User: The target is a Cupin 2 conserved barrel domain protein: MHPGKQAVELCYSLAHAIVPVGETSLVHSLRTSEVYYILSGQAQMHIDDFAEFVVAGDAIYIPPNAKQFITNCGDEPLVFICIVDPAWRQEDETIFPR
The starting design is an antibody Fv: VH: QVQLQESGPGLVKPSETLSLTCTVSGFSDIRSQWHWVRQAPGKGLEWLGVIRSRLSTSYNTPFTSRLTISVDTSKNQFSLKLSSVTAADTAVYYCARSMTGAADHWGQGTLVTVSS VL: EIVLTQSPDFQSVTPKEKVTITCRASQSAVDFLHWYQQKPDQSPKLLIKHATTLESGIPSRFSGSGSGTDFTLTINSLEAEDAATYYCQQSFRRILTFGQGTKLEIK

Predicted starting complex, target first:
């Protein structure tokens, strides 16, 4: 759900993400804050120089400008919700090589 | 800098519980993950388990019924309890810290001997 | 569980030689593979994290390469103080594992 794409007044955006087994998400940072909420699966969550194993039910706060990516280290698809506040915009994103 | 120090009895009787404490000093990031690793005499490194920043634990498969790792944040300590020990549990026990799954800080290790 | 198999188990080496140690994973560890050095009666010391990243304070003669299932630790121009046992370790899966170790001795 994104304010700019739907007739809804929200200050944040919400997305549903799936990472296949053994895959890693895009390495990027946002000028805004972000929260992941893990719905199913197991993963290694990376935030700058930190990495921690996460499972379903975990909520992960990613501060502004932190380099982030998540790797599915389990045996099933990793499914999570992303909340970006303020709402996601392309100009807030920086993409990095891994 | 983070510094780690193991402490506890060096001799434990068979069938009893091995209990060790790791004291953490210096700056430690709240996202630190705390590990126990052991090394039997003349053998390689064996990972025992971890307690993570969210206080979840993972234990190596052979130890799931005998091992408990816990943290006491008020004392800057984390602990290992290994129940029902035998001579096979004789080893040097290390505590270690990781931020990324790589153990970047280690204690000096403490020898625990299981003997009658 | 990912089993890590190192090769060789033991190697007697001459100073200034190039030394290569391999670590093979039973299933992909992606790049979640780390290398440690352990000298006699000492704690392990992290050398390389995430397959290729040299830990701060480690001499540049150490390097790591590989991804997936095949990983290599290289010591360019061996020094006498590099006599030690070397371990690989993966952190890709929930249960971490070490390789069996590779012991280097000086001829």
């Amino acid at each position: 759900m994104h304010p700019g794409k739907q007739a809804v007044e929200l200050c944040y955006s919400l997305a549903h993400a799936i990472v296949p087994v053994g895959e890693t998400s895009l390495v990027h940072s946002l000028r805004t804050s972000e929260v992941y909420y893990i719905l199913s699966g197991q993963a290694q969550m990376h935030i700058d120089d930190f990495a921690e194993f996460v499972v379903a039910g975990d909520a992960i706060y990613i501060p502004p400008n932190a380099k982030q990516f998540i790797t599915n280290c389990g045996d099933e698809p990793l499914v999570f919700i992303c909340i970006v506040d303020p709402a996601w915009r392309q100009e807030d994103e920086t993409i990095f090589p891994r | 800098q983070v510094q780690l120090q193991e402490s506890g009895p060096g001799l434990v009787k068979p069938s009893e519980t091995l209990s060790l404490t790791c004291t953490v000093s210096g700056f430690s990031d709240i996202r630190s993950q705390w590990h126990w690793v052991r090394q039997a005499p003349g053998k390689g490194l064996e990972w025992l388990g971890v307690i993570r920043s969210r206080l979840s634990t993972s234990y190596n498969t052979p130890f799931t019924s005998r091992l408990t790792i816990s943290v006491d944040t008020s004392k800057n300590q984390f602990s290992l309890k290994l129940s029902s020990v035998t001579a096979a549990d004789t080893a040097v026990y290390y505590c270690a810290r990781s931020m990324t799954g790589a153990a970047d800080h280690w204690g000096q290790g403490t020898l625990v001997t299981v003997s009658s | 569980e990912i089993v890590l198999t190192q090769s060789p188990d033991f190697q007697s080496v001459t100073p200034k030689e190039k030394v290569t140690i391999t670590c093979r994973a039973s299933q992909s560890a992606v790049d979640f593979l780390h290398w440690y050095q352990q000298k006699p009666d000492q704690s392990p010391k992290l050398l390389i994290k995430h397959a290729t990243t040299l830990e701060s304070g480690i001499p540049s003669r150490f390097s790591g390469s590989g991804s997936g299932t095949d990983f290599t630790l290289t010591i360019n121009s061996l020094e006498a103080e590099d006599a030690a046992t070397y371990y690989c370790q993966q952190s890709f899966r929930r249960i971490l594992t070490f390789g069996q170790g590779t012991k280097l001795e000086i001829k």
How does it sit on the target?

Expert: Every structure and binding outcome here is computed, not measured. Numbering runs sequentially along each chain.

The heavy chain covers a target strand: its Arg31, Met99 and Thr100 lie against target Phe50, while its Gln33 and Met99 hydrogen-bond to the backbone of target Ala51. Heavy-chain Arg52, Ser53 and Arg54 gather around target Glu52. Light-chain Phe32 rests on target Gln44, His46 and Thr71, and light-chain Arg93 pairs with target Asp75.

User: Would heavy-chain p.Arg54Ser lose grip on the target?

Expert: Yes, its predicted grip loosens. This CDR-H2 arginine forms a salt bridge with target Glu52, which a short, uncharged serine cannot replace. That may explain the loss, but the variant cannot be placed reliably. The starting design remains the parent sequence, the best so far.

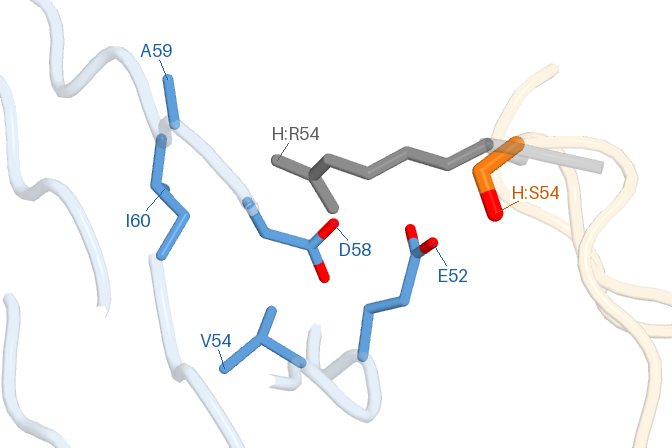
Heavy-chain p.Arg54Ser, with the old side chain gray, the new one orange, and target residues including Glu52 and Asp58 blue. Throughout, dashed lines are the polar contacts of just the one model drawn; the description keeps to bonds found in a majority of the models.

User: Tell me whether heavy-chain p.Ser32Tyr gains or loses affinity.

Expert: It gains predicted affinity and becomes the parent sequence. The CDR-H1 serine has no consistent contact, whereas tyrosine reaches target Phe50, plausibly a favorable meeting of aromatic rings. Heavy-chain Met99 and Thr100 add contacts with target Asp49 and Ala51 respectively, and the light-chain Phe92 backbone hydrogen-bonds to target Gln44. The heavy-chain Arg54 salt bridge drops out, so that bond is apparently not essential.

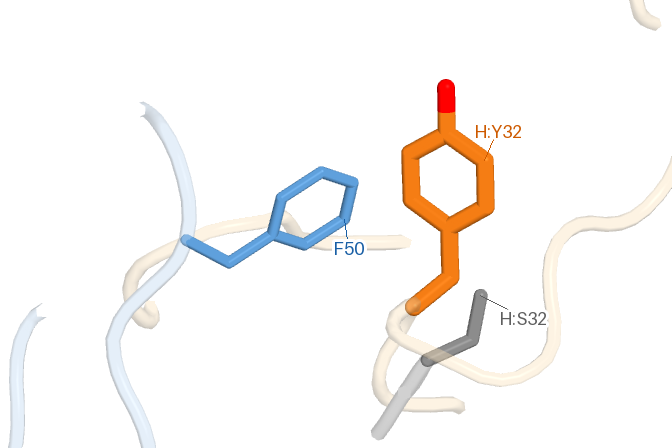
Heavy-chain p.Ser32Tyr beside target Phe50.

User: Is the interaction likely to be reinforced by heavy-chain p.Met99Gly + light-chain p.Arg94Glu?

Expert: Yes, it is predicted to be reinforced, and both swaps carry forward. In CDR-H3, glycine gives up methionine's packing against target Asp49 and Phe50 but keeps the backbone bond to Ala51. In CDR-L3, glutamate lies against target Phe53, as arginine does. Heavy-chain Arg54 regains its salt bridge and hydrogen-bonds to the target Phe53 backbone. This round cannot assign credit to either swap.

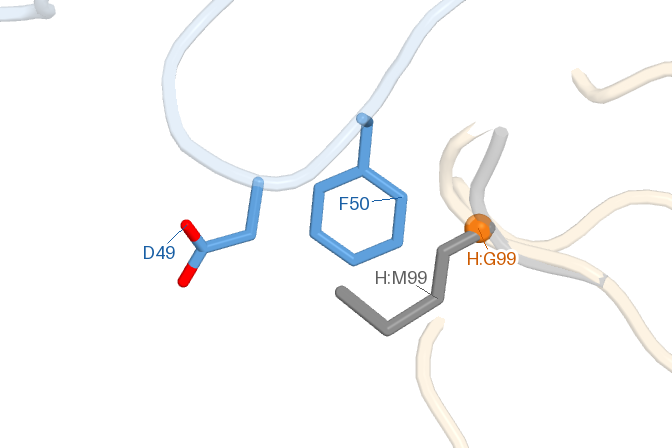
Heavy-chain p.Met99Gly with target Asp49 and Phe50.

User: Verdict on light-chain p.Phe92Leu?

Expert: Neutral in the prediction, so the parent sequence stands. Leucine keeps this CDR-L3 position's backbone bond to target Gln44 and its contact with Cys73, losing only Thr71. A smaller hydrophobic side chain seems adequate in this background.

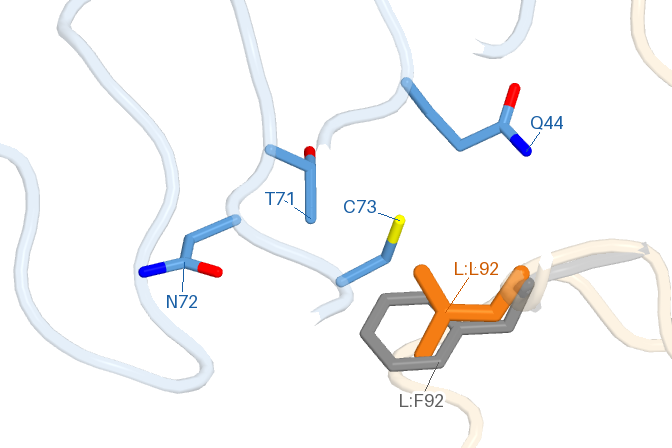
Light-chain p.Phe92Leu among target Gln44, Thr71, Asn72 and Cys73.

User: Does heavy-chain p.Arg31Tyr + p.Tyr32Lys do anything to binding at all?

Expert: Yes, it greatly weakens predicted binding, and neither swap is kept. Both CDR-H1 residues lean on target Phe50 in the parent sequence, while the variant has no dependable modelled position. Disrupted packing around that ring is a reasonable guess, but the two effects cannot be separated.

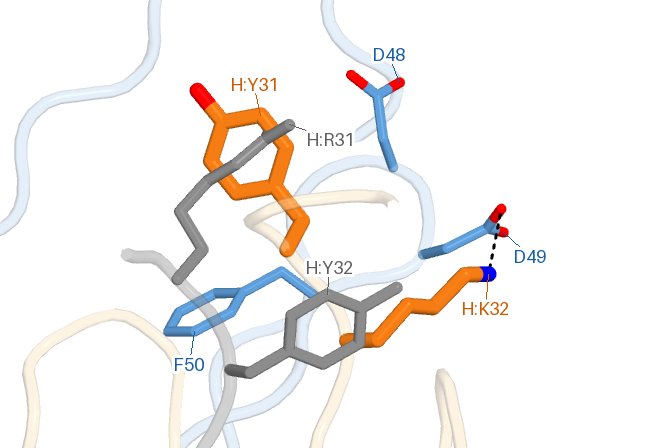
Heavy-chain p.Arg31Tyr + p.Tyr32Lys near target Asp48, Asp49 and Phe50.

User: Is it fair to say that light-chain p.Val30Asn outperforms the parent sequence?

Expert: Yes, it is expected to bind better, and it is kept. The CDR-L1 valine makes no lasting contact, while asparagine brushes target Gly22 and Thr71, and light-chain Phe32 lets go of that threonine. A polar amide may suit this edge of the interface, though such faint contacts explain little.

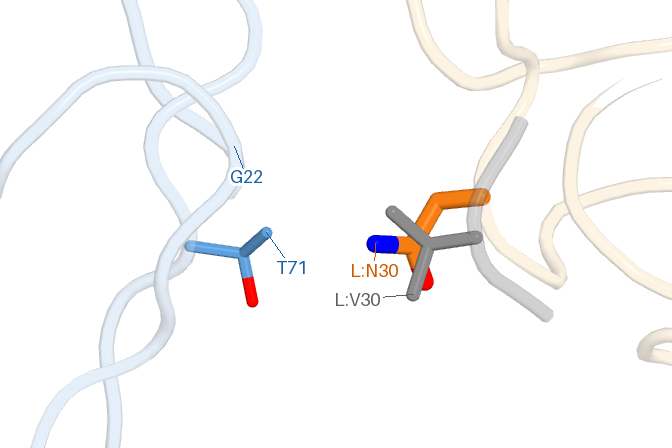
Light-chain p.Val30Asn with target Gly22 and Thr71.

User: If heavy-chain p.Arg52Phe were made, would it lose grip?

Expert: Yes, its modelled grip loosens, so arginine stays. The CDR-H2 arginine lies along target Glu52 and Phe53, whereas phenylalanine only grazes Phe53. Despite new contacts elsewhere, target Glu52 also loses its packing with heavy-chain Gln33 and its bond to the heavy-chain Ser53 backbone. A flexible, positive side chain probably fits better beside this acid.

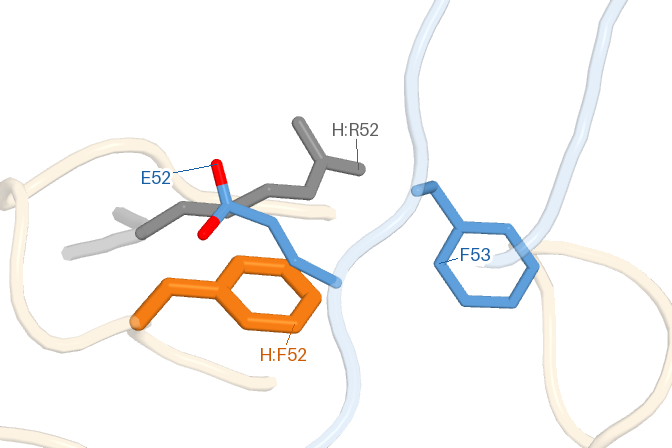
Heavy-chain p.Arg52Phe beside target Glu52 and Phe53.

User: On the current parent sequence, does light-chain p.Phe92Leu gain or lose affinity?

Expert: It loses predicted affinity and is set aside. Leucine again holds target Gln44 and Cys73 and gives up Thr71, which light-chain Phe32 now regains. The contacts do not clearly explain the different outcome, but the same swap fares differently with light-chain Asn30 present.

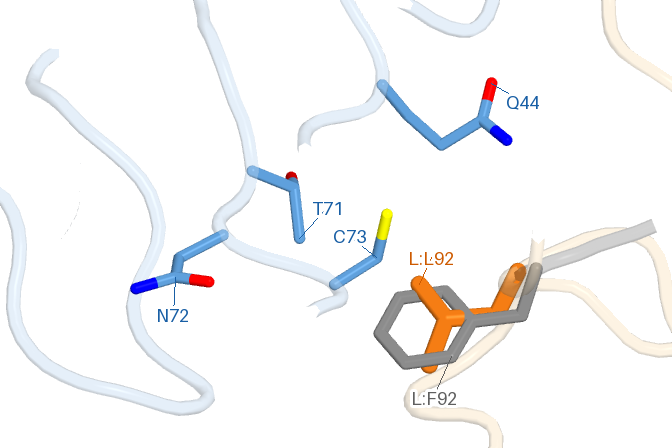
Light-chain p.Phe92Leu with target Gln44, Thr71, Asn72 and Cys73.

User: Is heavy-chain p.Thr100Ser likely to reinforce the interaction?

Expert: Yes, the computed interaction strengthens, and serine joins the parent sequence. The CDR-H3 threonine presses against target Asp49 and Phe50, while serine only skims those residues and Ala51. Light-chain Phe32 now reaches target Ala51. Removing a methyl group may relieve crowding against the strand.

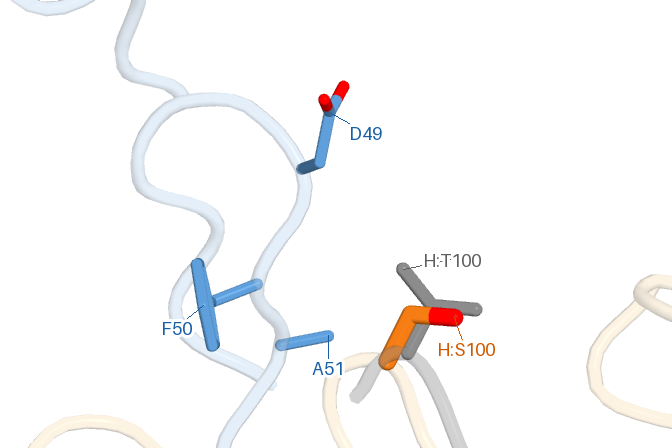
Heavy-chain p.Thr100Ser near target Asp49, Phe50 and Ala51.

User: Verdict on heavy-chain p.Gly99Met?

Expert: Neutral for predicted binding, so glycine remains. Methionine restores packing against target Asp49 and Phe50, and both residues make the backbone bond to Ala51. That shared bond may matter more than the side chain.

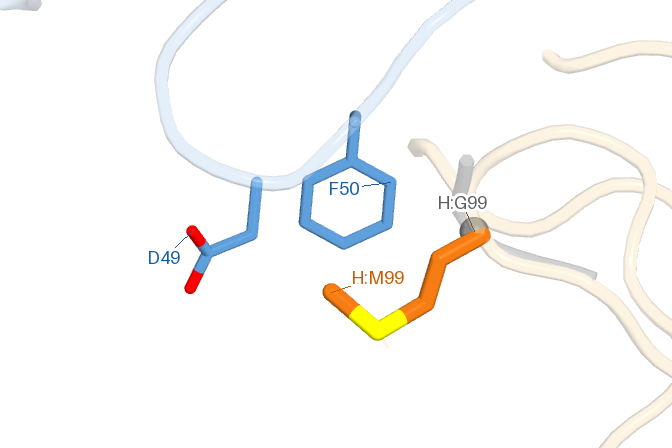
Heavy-chain p.Gly99Met beside target Asp49 and Phe50.

User: Does heavy-chain p.Arg52Met affect binding at all?

Expert: Yes, it weakens modelled binding and is dropped. Methionine keeps neither of arginine's contacts with target Glu52 and Phe53. Heavy-chain Gln33 and Ser53 lose the same contacts as in the p.Arg52Phe round. Flexibility alone seems insufficient, which points to arginine's charged tip.

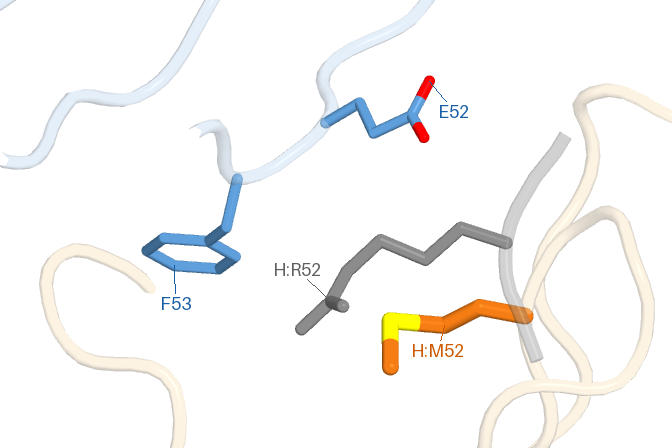
Heavy-chain p.Arg52Met with target Glu52 and Phe53.

User: Does heavy-chain p.Tyr32Phe outperform the parent sequence?

Expert: No, predicted performance is on par, and tyrosine stays. Either ring rests against target Phe50, suggesting that the ring does the work and the hydroxyl adds little.

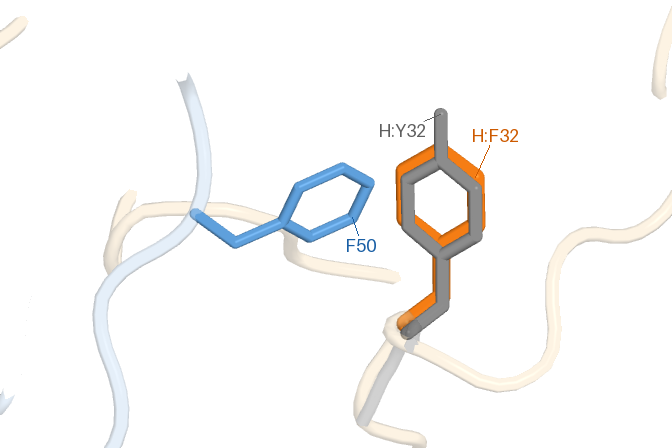
Heavy-chain p.Tyr32Phe next to target Phe50.

User: Would heavy-chain p.Arg31Val lose grip?

Expert: Yes, its grip is expected to loosen, so the parent sequence holds. Both side chains touch target Phe50, so the contacts leave this unexplained. Arginine's reach, or its charge near an acidic stretch of the target, may contribute.

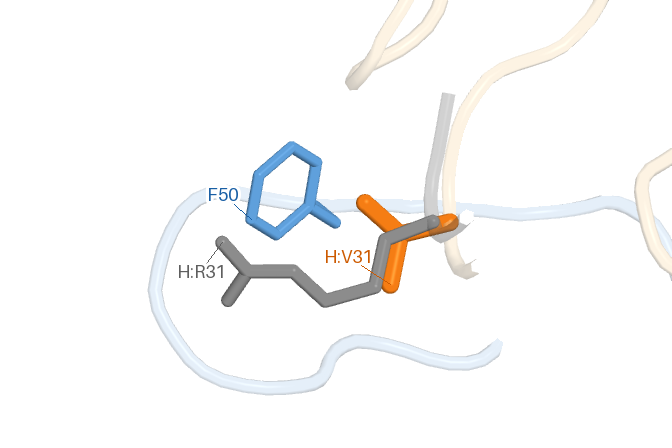
Heavy-chain p.Arg31Val beside target Phe50.

User: Tell me whether heavy-chain p.Ser100Met gains or loses affinity.

Expert: It loses computed affinity, and serine is retained. Methionine presses on target Asp49, Phe50 and Ala51, which serine merely skims, and light-chain Phe32 loses its contact with that alanine. As with threonine, extra bulk appears to get in the way.

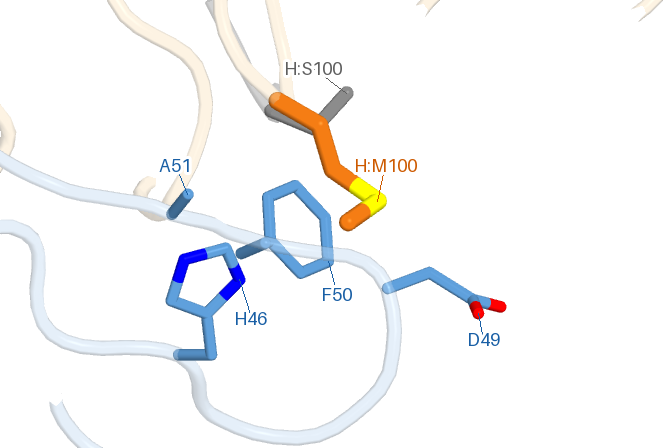
Heavy-chain p.Ser100Met among target His46, Asp49, Phe50 and Ala51.

User: Is the interaction likely to be reinforced by light-chain p.Glu94Met?

Expert: No, it is predicted to be undermined, so glutamate stays. Both residues touch target Phe53, but with methionine, heavy-chain Arg52 loses target Glu52 and Phe53, and heavy-chain Gln33 loses target Glu52. Glutamate's negative charge may help position that arginine.

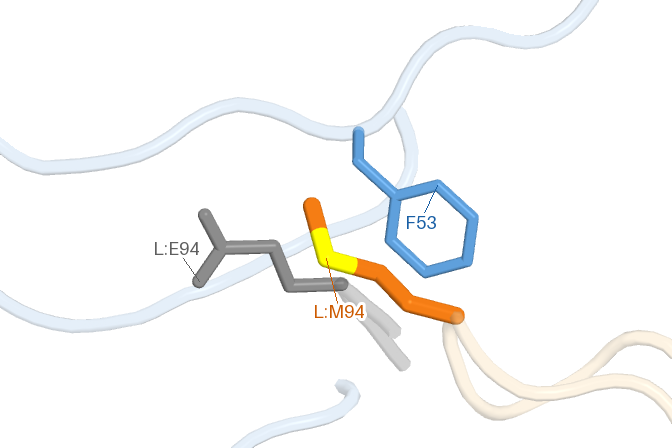
Light-chain p.Glu94Met next to target Phe53.

User: Which design comes out best overall?

Expert: The one carrying heavy-chain p.Ser32Tyr + p.Met99Gly + p.Thr100Ser and light-chain p.Val30Asn + p.Arg94Glu. It is predicted to bind far better than the start, with a confidently modelled interface.

Its sequence is: VH: QVQLQESGPGLVKPSETLSLTCTVSGFSDIRYQWHWVRQAPGKGLEWLGVIRSRLSTSYNTPFTSRLTISVDTSKNQFSLKLSSVTAADTAVYYCARSGSGAADHWGQGTLVTVSS VL: EIVLTQSPDFQSVTPKEKVTITCRASQSANDFLHWYQQKPDQSPKLLIKHATTLESGIPSRFSGSGSGTDFTLTINSLEAEDAATYYCQQSFREILTFGQGTKLEIK

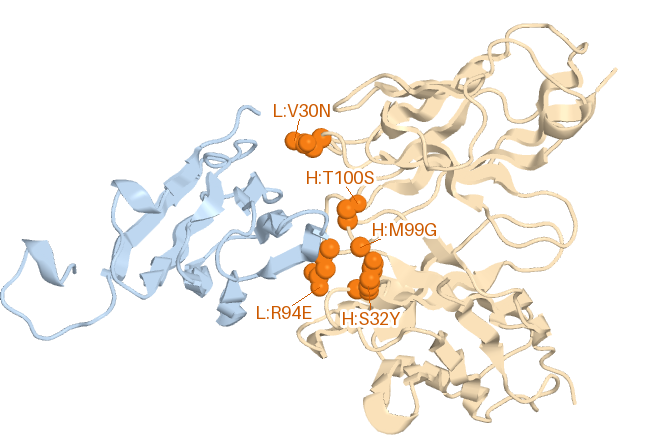
The final complex, with the target pale blue, the binder pale orange and side chains that differ from the start as orange spheres.

User: What does this target want from a binder?

Expert: The predictions favor a close fit along target Phe50 to Phe53. On the heavy chain, that means Arg31 and an aromatic ring at 32 against target Phe50, and arginines at 52 and 54 around target Glu52. Heavy-chain position 99 bonds through its backbone and accepts glycine or methionine, while 100 does best with a small serine.

On the light chain, they favor polar Asn30, acidic Glu94 and aromatic Phe92, the last at least when Asn30 is present. Heavy-chain Gln33 and Ser53 and light-chain Phe32, Ser91 and Arg93 also form the interface, but no swap tests them.

The predictions argue against replacing those heavy-chain arginines with uncharged residues, adding bulk at heavy-chain 100, or putting methionine at light-chain 94, even when a swap brings extra contacts.